# A minibinder against ribosomal protein bS16

The surface that this binder covered on bS16, a protein of the bacterial small ribosomal subunit, ran from a set of strands across neighboring loops to the side of a helix. It combined a patch of leucine and tyrosine side chains with polar groups and charges of both signs.

Target sequence: MALKIRLQRHGATHRPFYRMVVTEASARRDGRFVEVLGTYEPQASKPENELSVKLDRVDYWKSVGAKPTDTAASLIRKARREAPAETEA

Starting binder, 66 residues: GPPPDEETEEERETDAEMAEFAQGFAEAMAGNPSPGMRRRLLSNLQSTHREFLEVRAERRAERAAQ

Predicted structure:
Amino acid sequence: MALKIRLQRHGATHRPFYRMVVTEASARRDGRFVEVLGTYEPQASKPENELSVKLDRVDYWKSVGAKPTDTAASLIRKARREAPAETEA
Amino acid sequence: GPPPDEETEEERETDAEMAEFAQGFAEAMAGNPSPGMRRRLLSNLQSTHREFLEVRAERRAERAAQ
Repeated sequence: MALKIRLQRHGATHRPFYRMVVTEASARRDGRFVEVLGTYEPQASKPENELSVKLDRVDYWKSVGAKPTDTAASLIRKARREAPAETEA
Repeated sequence: GPPPDEETEEERETDAEMAEFAQGFAEAMAGNPSPGMRRRLLSNLQSTHREFLEVRAERRAERAAQ
């Protein structure tokens, strides 16, 4: 069974935000840890704080078989493009 | 597997997620955001939707190559 990377909606009706999470689609056995890989806050006060993705954690989970939804994958690609070159070192 | 141009069950599930995501933008707009925030919300929805279509096309191309 594959792990999935998907979005969870949180926040208020007029102030949504999203968490990008790893979830297990299989039996949901004890000991399985759901991890938060990032957040998307479309109404963050600064544009640079709208999207925050732990790209190293995304890469790890993908390497062990997690498959992002198309929406999550689009946000991950956006995060890679917006990462400052000096800071992701 | 399914023909490359046919919608898969996974694609239908992902379409529902994108619809919920877009609905969140509509609800944020209904909250009467500042003009600058409105511009950011529209721009971000458009860019994310464009990227979503690119991901979909790439995954369909990968299926066609199998």

The binder met this surface with two helices. From the first, Phe21 lay against target Leu7, Tyr18, Tyr40, Thr71 and Leu75, while Glu17 reached target Leu7, Thr69 and Thr71. The second ran from the target loop around Gln43 to the target helix beginning at Asp70.

All structures and outcomes here came from computed predictions, and no affinity was measured. Each trial mutated the running best, initially the starting binder, and was compared with it.

1. Met18→Ile, in the first helix, was predicted to weaken binding. Methionine had only grazed target Thr71, and isoleucine settled against it, but binder Glu10 lost its salt bridge to target Lys67 and binder Glu17 no longer rested on target Leu7. The β-branched side chain may have shifted the helix at its neighbors' expense.

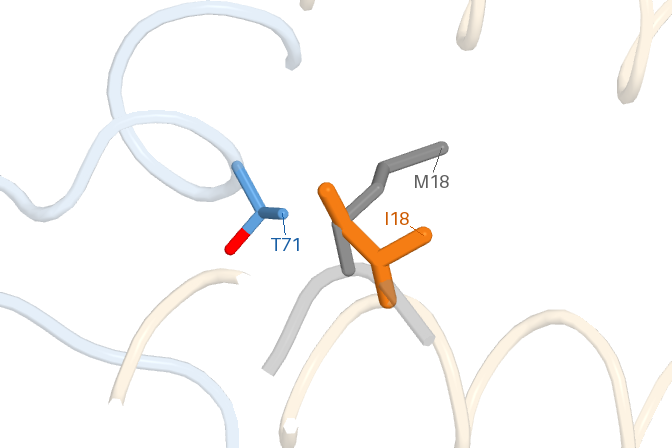
Met18→Ile beside target Thr71, with the old side chain in gray, the new one in orange and the target in blue. The close-ups each come from a single predicted structure, whose polar contacts are dashed; the discussion ignores those that don't recur across predictions.

2. Glu51→Asp and Glu58→Phe, both in the second helix, were strongly disfavored by the calculation. Glu51 had touched target Ser74 and paired with Arg81, while Glu58 had paired with target Arg77. The variant could not be placed reliably on the target, so there were no new contacts to inspect, and neither mutation could be singled out.

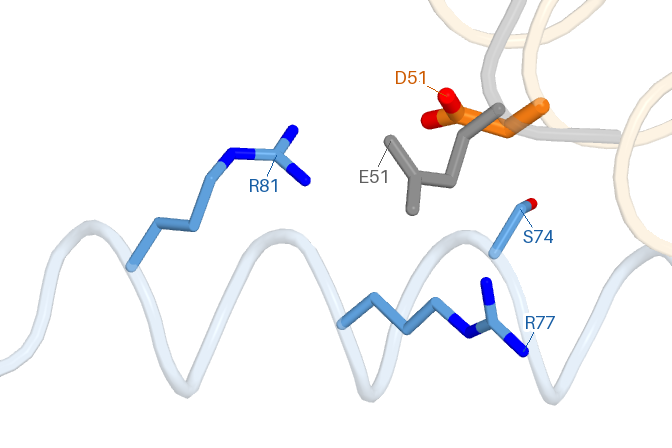
Glu51→Asp, overlaid on the earlier design's pose, near target Ser74, Arg77 and Arg81.

3. Glu20→Ile with Glu27→Tyr left predicted binding about the same. In the first helix, Tyr27 kept the glutamate's contacts with target Thr13 and His14 but gave up its salt bridge to Arg9. Position 20, formerly just brushing target Tyr18, now lay against Arg9 and made a backbone hydrogen bond to it. Gains and losses may have balanced, and the starting binder remained the running best.

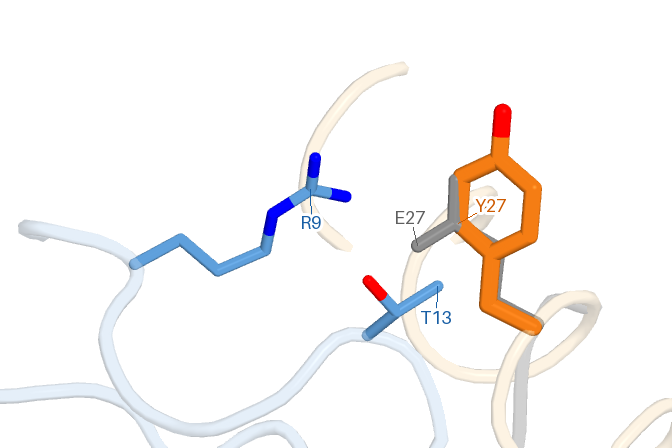
Glu27→Tyr with target Arg9 and Thr13.

4. The calculation disfavored Leu41→Trp in the second helix. Like leucine, tryptophan sat against target loop residues Pro42 and Gln43, and it added a hydrogen bond to the Pro42 backbone. However, binder Arg40 lost its hydrogen bond to target Ala44 and its salt bridge to Glu50, suggesting that the larger ring disturbed a useful neighbor.

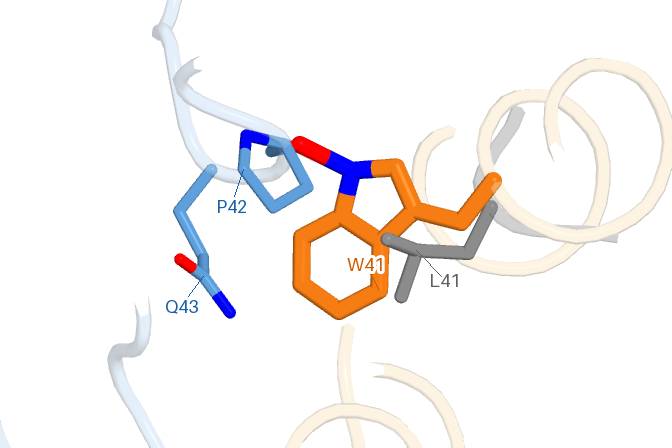
Leu41→Trp beside target Pro42 and Gln43.

5. Glu51→Asp with Glu58→Lys was predicted to weaken binding greatly. No dependable pose emerged to show what became of the salt bridges to target Arg81 and Arg77. Aspartate has less reach than glutamate, and lysine would bring a positive charge toward Arg77, so either mutation could have contributed.

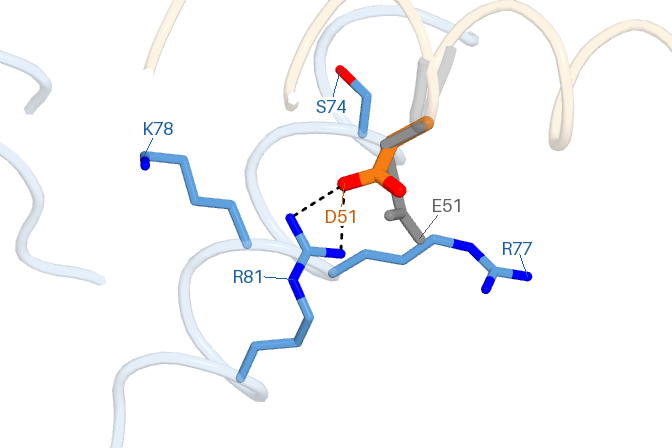
Glu51→Asp with target Ser74, Arg77, Lys78 and Arg81.

6. Glu51→Trp, on its own, was heavily disfavored. The glutamate had met target Ser74 and Arg81, whereas the tryptophan variant had no trustworthy placement. One possible reason is that a bulky ring did not fit where the binder's second helix passed the target helix.

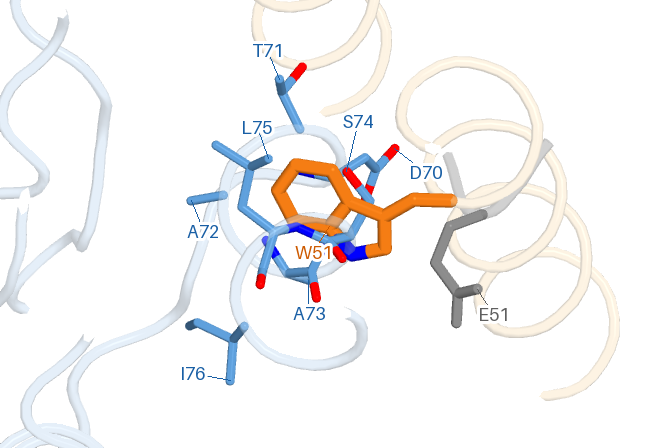
Glu51→Trp, superimposed on the earlier design's pose, alongside target Asp70 through Ile76.

7. Phe25→His, in the first helix, was predicted to strengthen binding. Phenylalanine had rested against target Tyr40 and Pro42. Histidine gave up the proline contact but stayed against Tyr40 and hydrogen-bonded to it. A polar ring probably suited this tyrosine, which offers both an aromatic surface and a hydroxyl group. The variant became the running best.

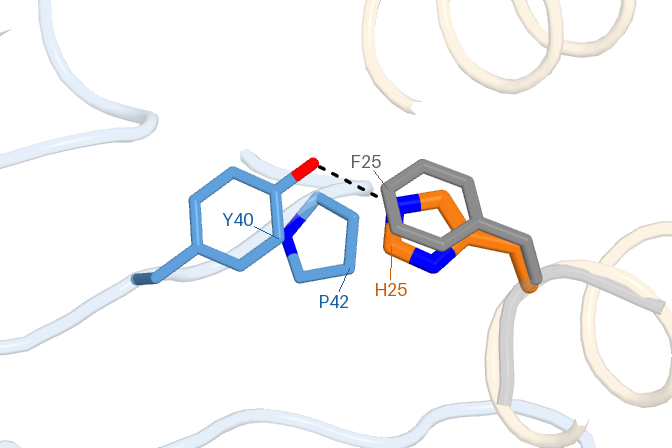
Phe25→His with target Tyr40 and Pro42.

8. Gly24→Trp, next door in the same helix, was disfavored by the calculation. Glycine had made only glancing contact with target Arg9, Pro16 and Tyr18. Tryptophan spread across target Arg9, Gly11, Ala12 and Pro16, and binder Glu20 gained a salt bridge to Arg9. These added contacts did not explain the result.

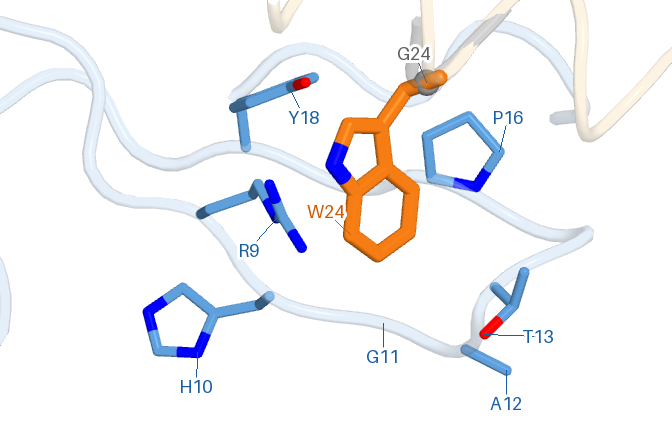
Gly24→Trp among target Arg9 through Thr13, Pro16 and Tyr18.

9. Together, Met37→Tyr and Arg56→Leu were predicted to weaken binding. Near one end of the second helix, tyrosine lay against target Gln43 as methionine had. Farther along, leucine scarcely reached target Asp70, with which arginine had formed a salt bridge, and binder Phe52 came away from target Thr71. Losing the charge pair was a plausible cost, though it was not tested alone.

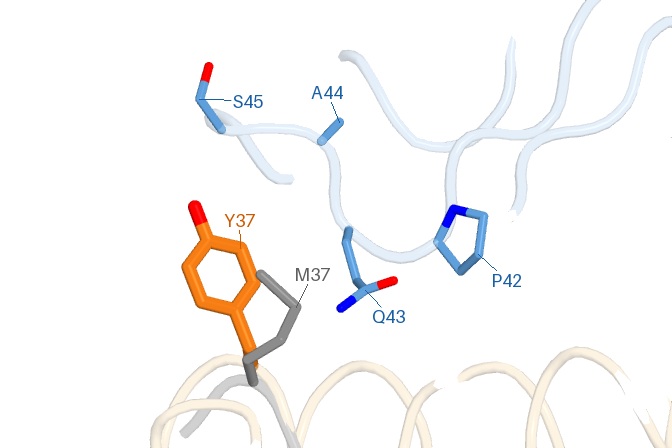
Met37→Tyr beside target Pro42, Gln43, Ala44 and Ser45.

10. The calculation strongly disfavored Glu17→Met in the first helix. Glutamate had hydrogen-bonded to the backbone of target Leu7 and to Thr69. Methionine still touched Leu7 and Thr71 but made neither bond, and binder Glu10 lost its hold on target Lys67. This site appeared to need a good hydrogen-bond acceptor, which a nonpolar chain of similar length could not replace.

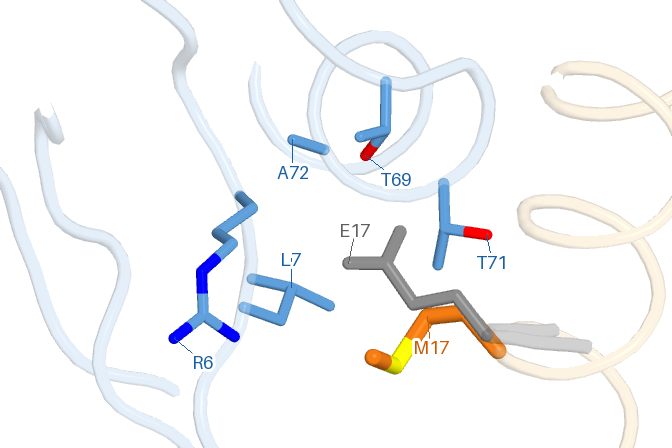
Glu17→Met with target Arg6, Leu7, Thr69, Thr71 and Ala72.

11. Thr14→Gln with Glu54→Ala was favored by the calculation. In the first helix, Gln14 kept the hydrogen bond that threonine made to the target Asp70 backbone, while leaning on Thr69 instead of Asp70. In the second, position 54 had no consistent target contact before or after, and binder Phe52 gained a backbone hydrogen bond to target Ser74. Alanine may have helped by stabilizing its helix, so the credit could not be divided. Both mutations were carried forward.

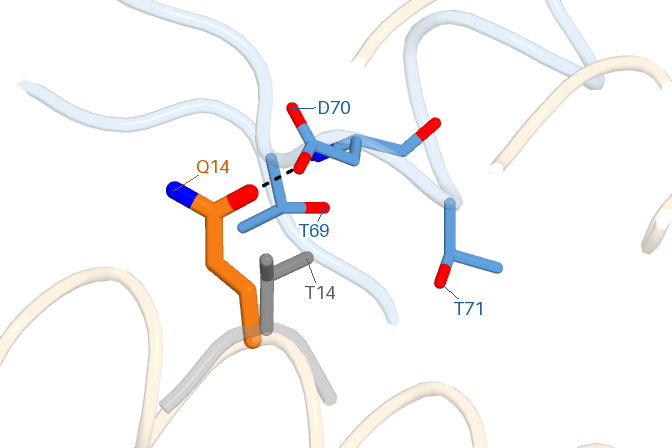
Thr14→Gln beside target Thr69, Asp70 and Thr71.

12. Phe52→Leu and Glu58→Asp were predicted to weaken binding sharply. Leu52 retained contact with target Asp70 and Ser74 but lost Thr71, and binder Thr48 lost its contact with target Leu75. Asp58 preserved the salt bridge to target Arg77. That pattern pointed toward the missing aromatic ring, although the shorter acid may also have mattered.

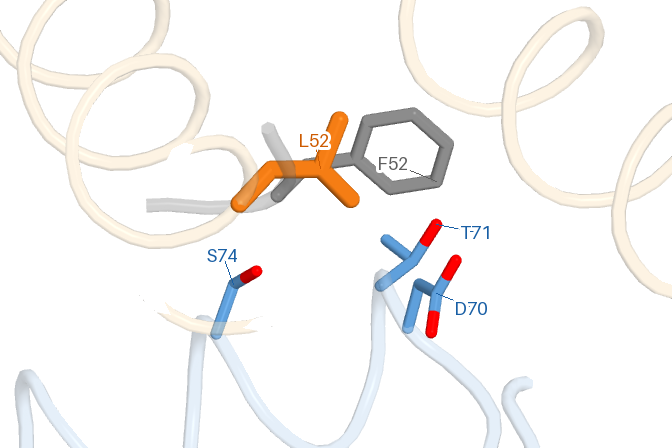
Phe52→Leu with target Asp70, Thr71 and Ser74.

13. Met37→Lys with Arg40→Trp was strongly disfavored. Arg40 had hydrogen-bonded to the target Ala44 backbone, lain against Pro47 and formed a salt bridge with Glu50. Tryptophan kept the Pro47 contact but offered Glu50 a neutral hydrogen-bond donor in place of a charge. Lys37 stayed on target Gln43 and picked up the Ala44 backbone, yet the pair apparently could not replace what arginine had supplied.

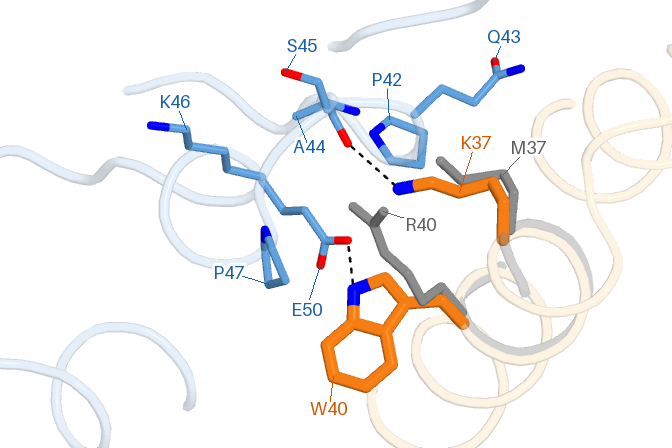
Arg40→Trp and Met37→Lys along target Pro42 through Pro47 and Glu50.

14. Gln14→Asn and Glu51→Gly were predicted to strengthen binding. Asn14 nestled against target Thr69 and Asp70, hydrogen-bonding to Asp70 where glutamine had bonded to its backbone. Gly51 hardly touched target Ser74 and had no salt bridge to Arg81, while the backbone hydrogen bond to Ser74 passed from binder Phe52 to Thr48. Whichever mutation drove the gain, the Arg81 pairing was evidently dispensable in this setting. Both entered the running best.

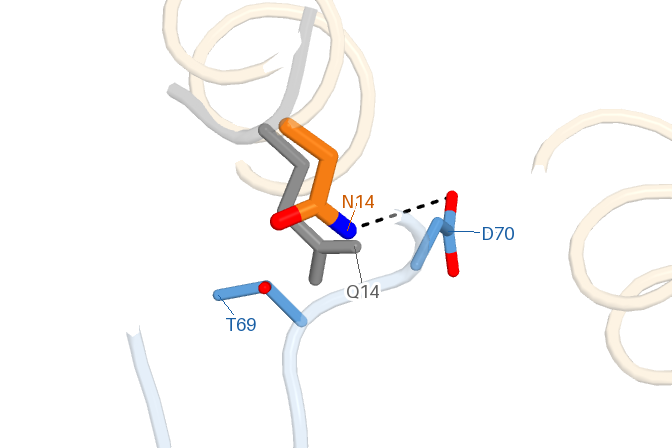
Gln14→Asn beside target Thr69 and Asp70.

15. Arg40→Ala with Phe52→Thr brought a large loss in predicted binding. Ala40 kept none of the contacts with target Ala44, Pro47 and Glu50, merely skimming Met1, and Thr52 no longer held target Asp70 or Thr71. Binder Asn14 and Met18 also lost contacts, suggesting that trimming these second-helix side chains unsettled the first helix too.

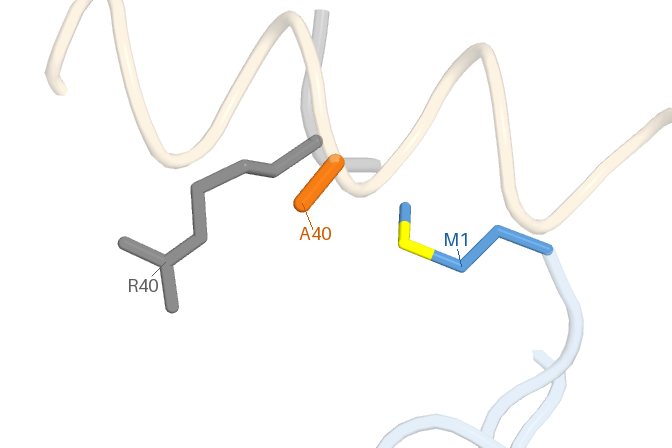
Arg40→Ala near target Met1, with the old binder overlaid on the new pose.

16. Asn14→Asp made little difference to predicted binding. Aspartate stayed against target Thr69 and Asp70, hydrogen-bonded to the Asp70 backbone and gained a salt bridge to Lys4. It also placed a negative charge close to that of Asp70, so attraction and repulsion may have canceled. The running best kept Asn14.

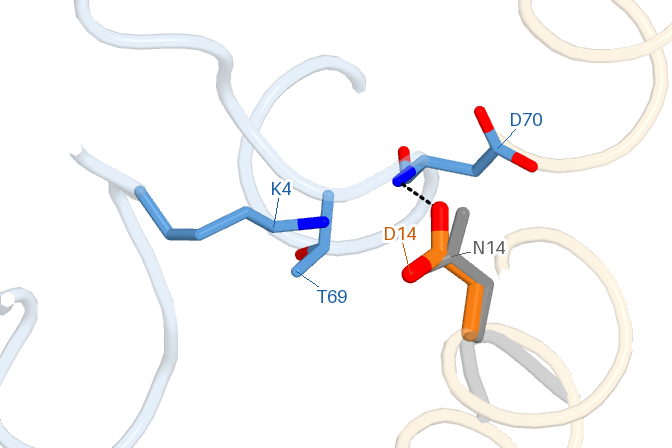
Asn14→Asp with target Lys4, Thr69 and Asp70.

17. Glu17→Met combined with Glu58→Asp was heavily disfavored by the calculation. Glu17 had bonded to target Leu7 and Thr69, and Glu58 to target Arg77, but the variant's position was too uncertain to assign contacts. Since Glu17→Met alone had been very costly in trial 10, it may have been enough to account for this result.

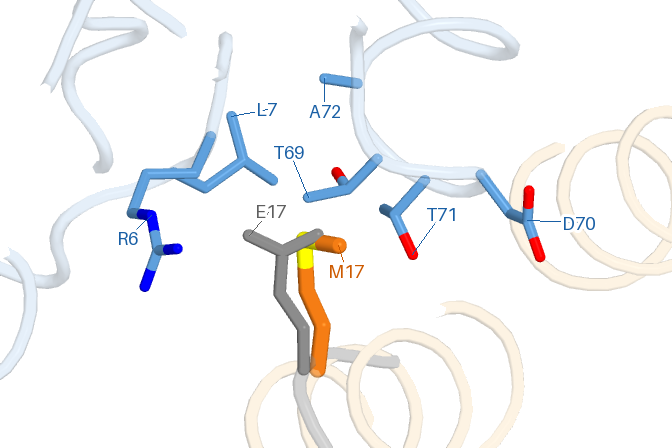
Glu17→Met, placed on the earlier design's pose, near target Arg6, Leu7 and Thr69 through Ala72.

The best design overall came from trial 14. It differed from the start by Thr14→Asn, Phe25→His, Glu51→Gly and Glu54→Ala. The calculation favored it over the start by a wide margin and predicted its interface with confidence.

Final sequence: GPPPDEETEEERENDAEMAEFAQGHAEAMAGNPSPGMRRRLLSNLQSTHRGFLAVRAERRAERAAQ

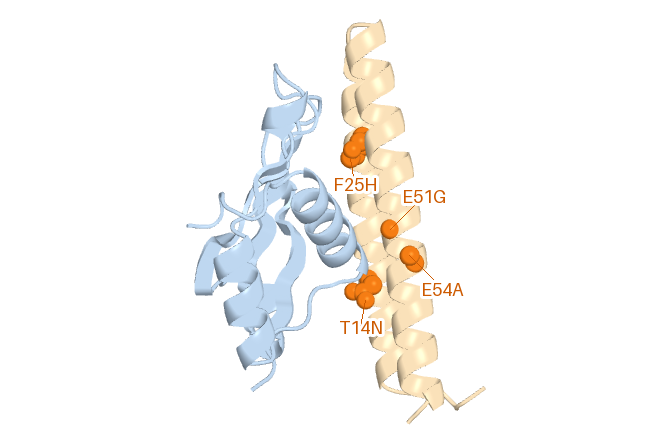
The final complex, with the target in pale blue, the binder in pale orange and the side chains that differ from the start as orange spheres.

On the binder's first helix, the predictions favored well-placed polar groups around Phe21, which covered the target's leucine and tyrosine patch and was never varied. The clearest preferences were glutamate at 17, bonding to target Thr69 and the Leu7 backbone, and histidine at 25, against target Tyr40. At 14, asparagine and aspartate served about equally beside target Thr69 and Asp70.

On the second helix, they favored arginine at 40 for target Ala44 and Glu50, phenylalanine at 52 over target Asp70 and Thr71, arginine at 56 opposite target Asp70, and glutamate at 58 opposite target Arg77. Positions 51 and 54 could be small. These preferences were less certain because they rested mostly on paired mutations.

The predictions argued against tryptophan at binder positions 24, 41 and 51, isoleucine at 18 and methionine at 17. Extra contact alone was a poor guide on this surface: the favored designs matched the target's hydrogen-bonding groups while leaving the interactions of Glu17 and Arg40 largely intact.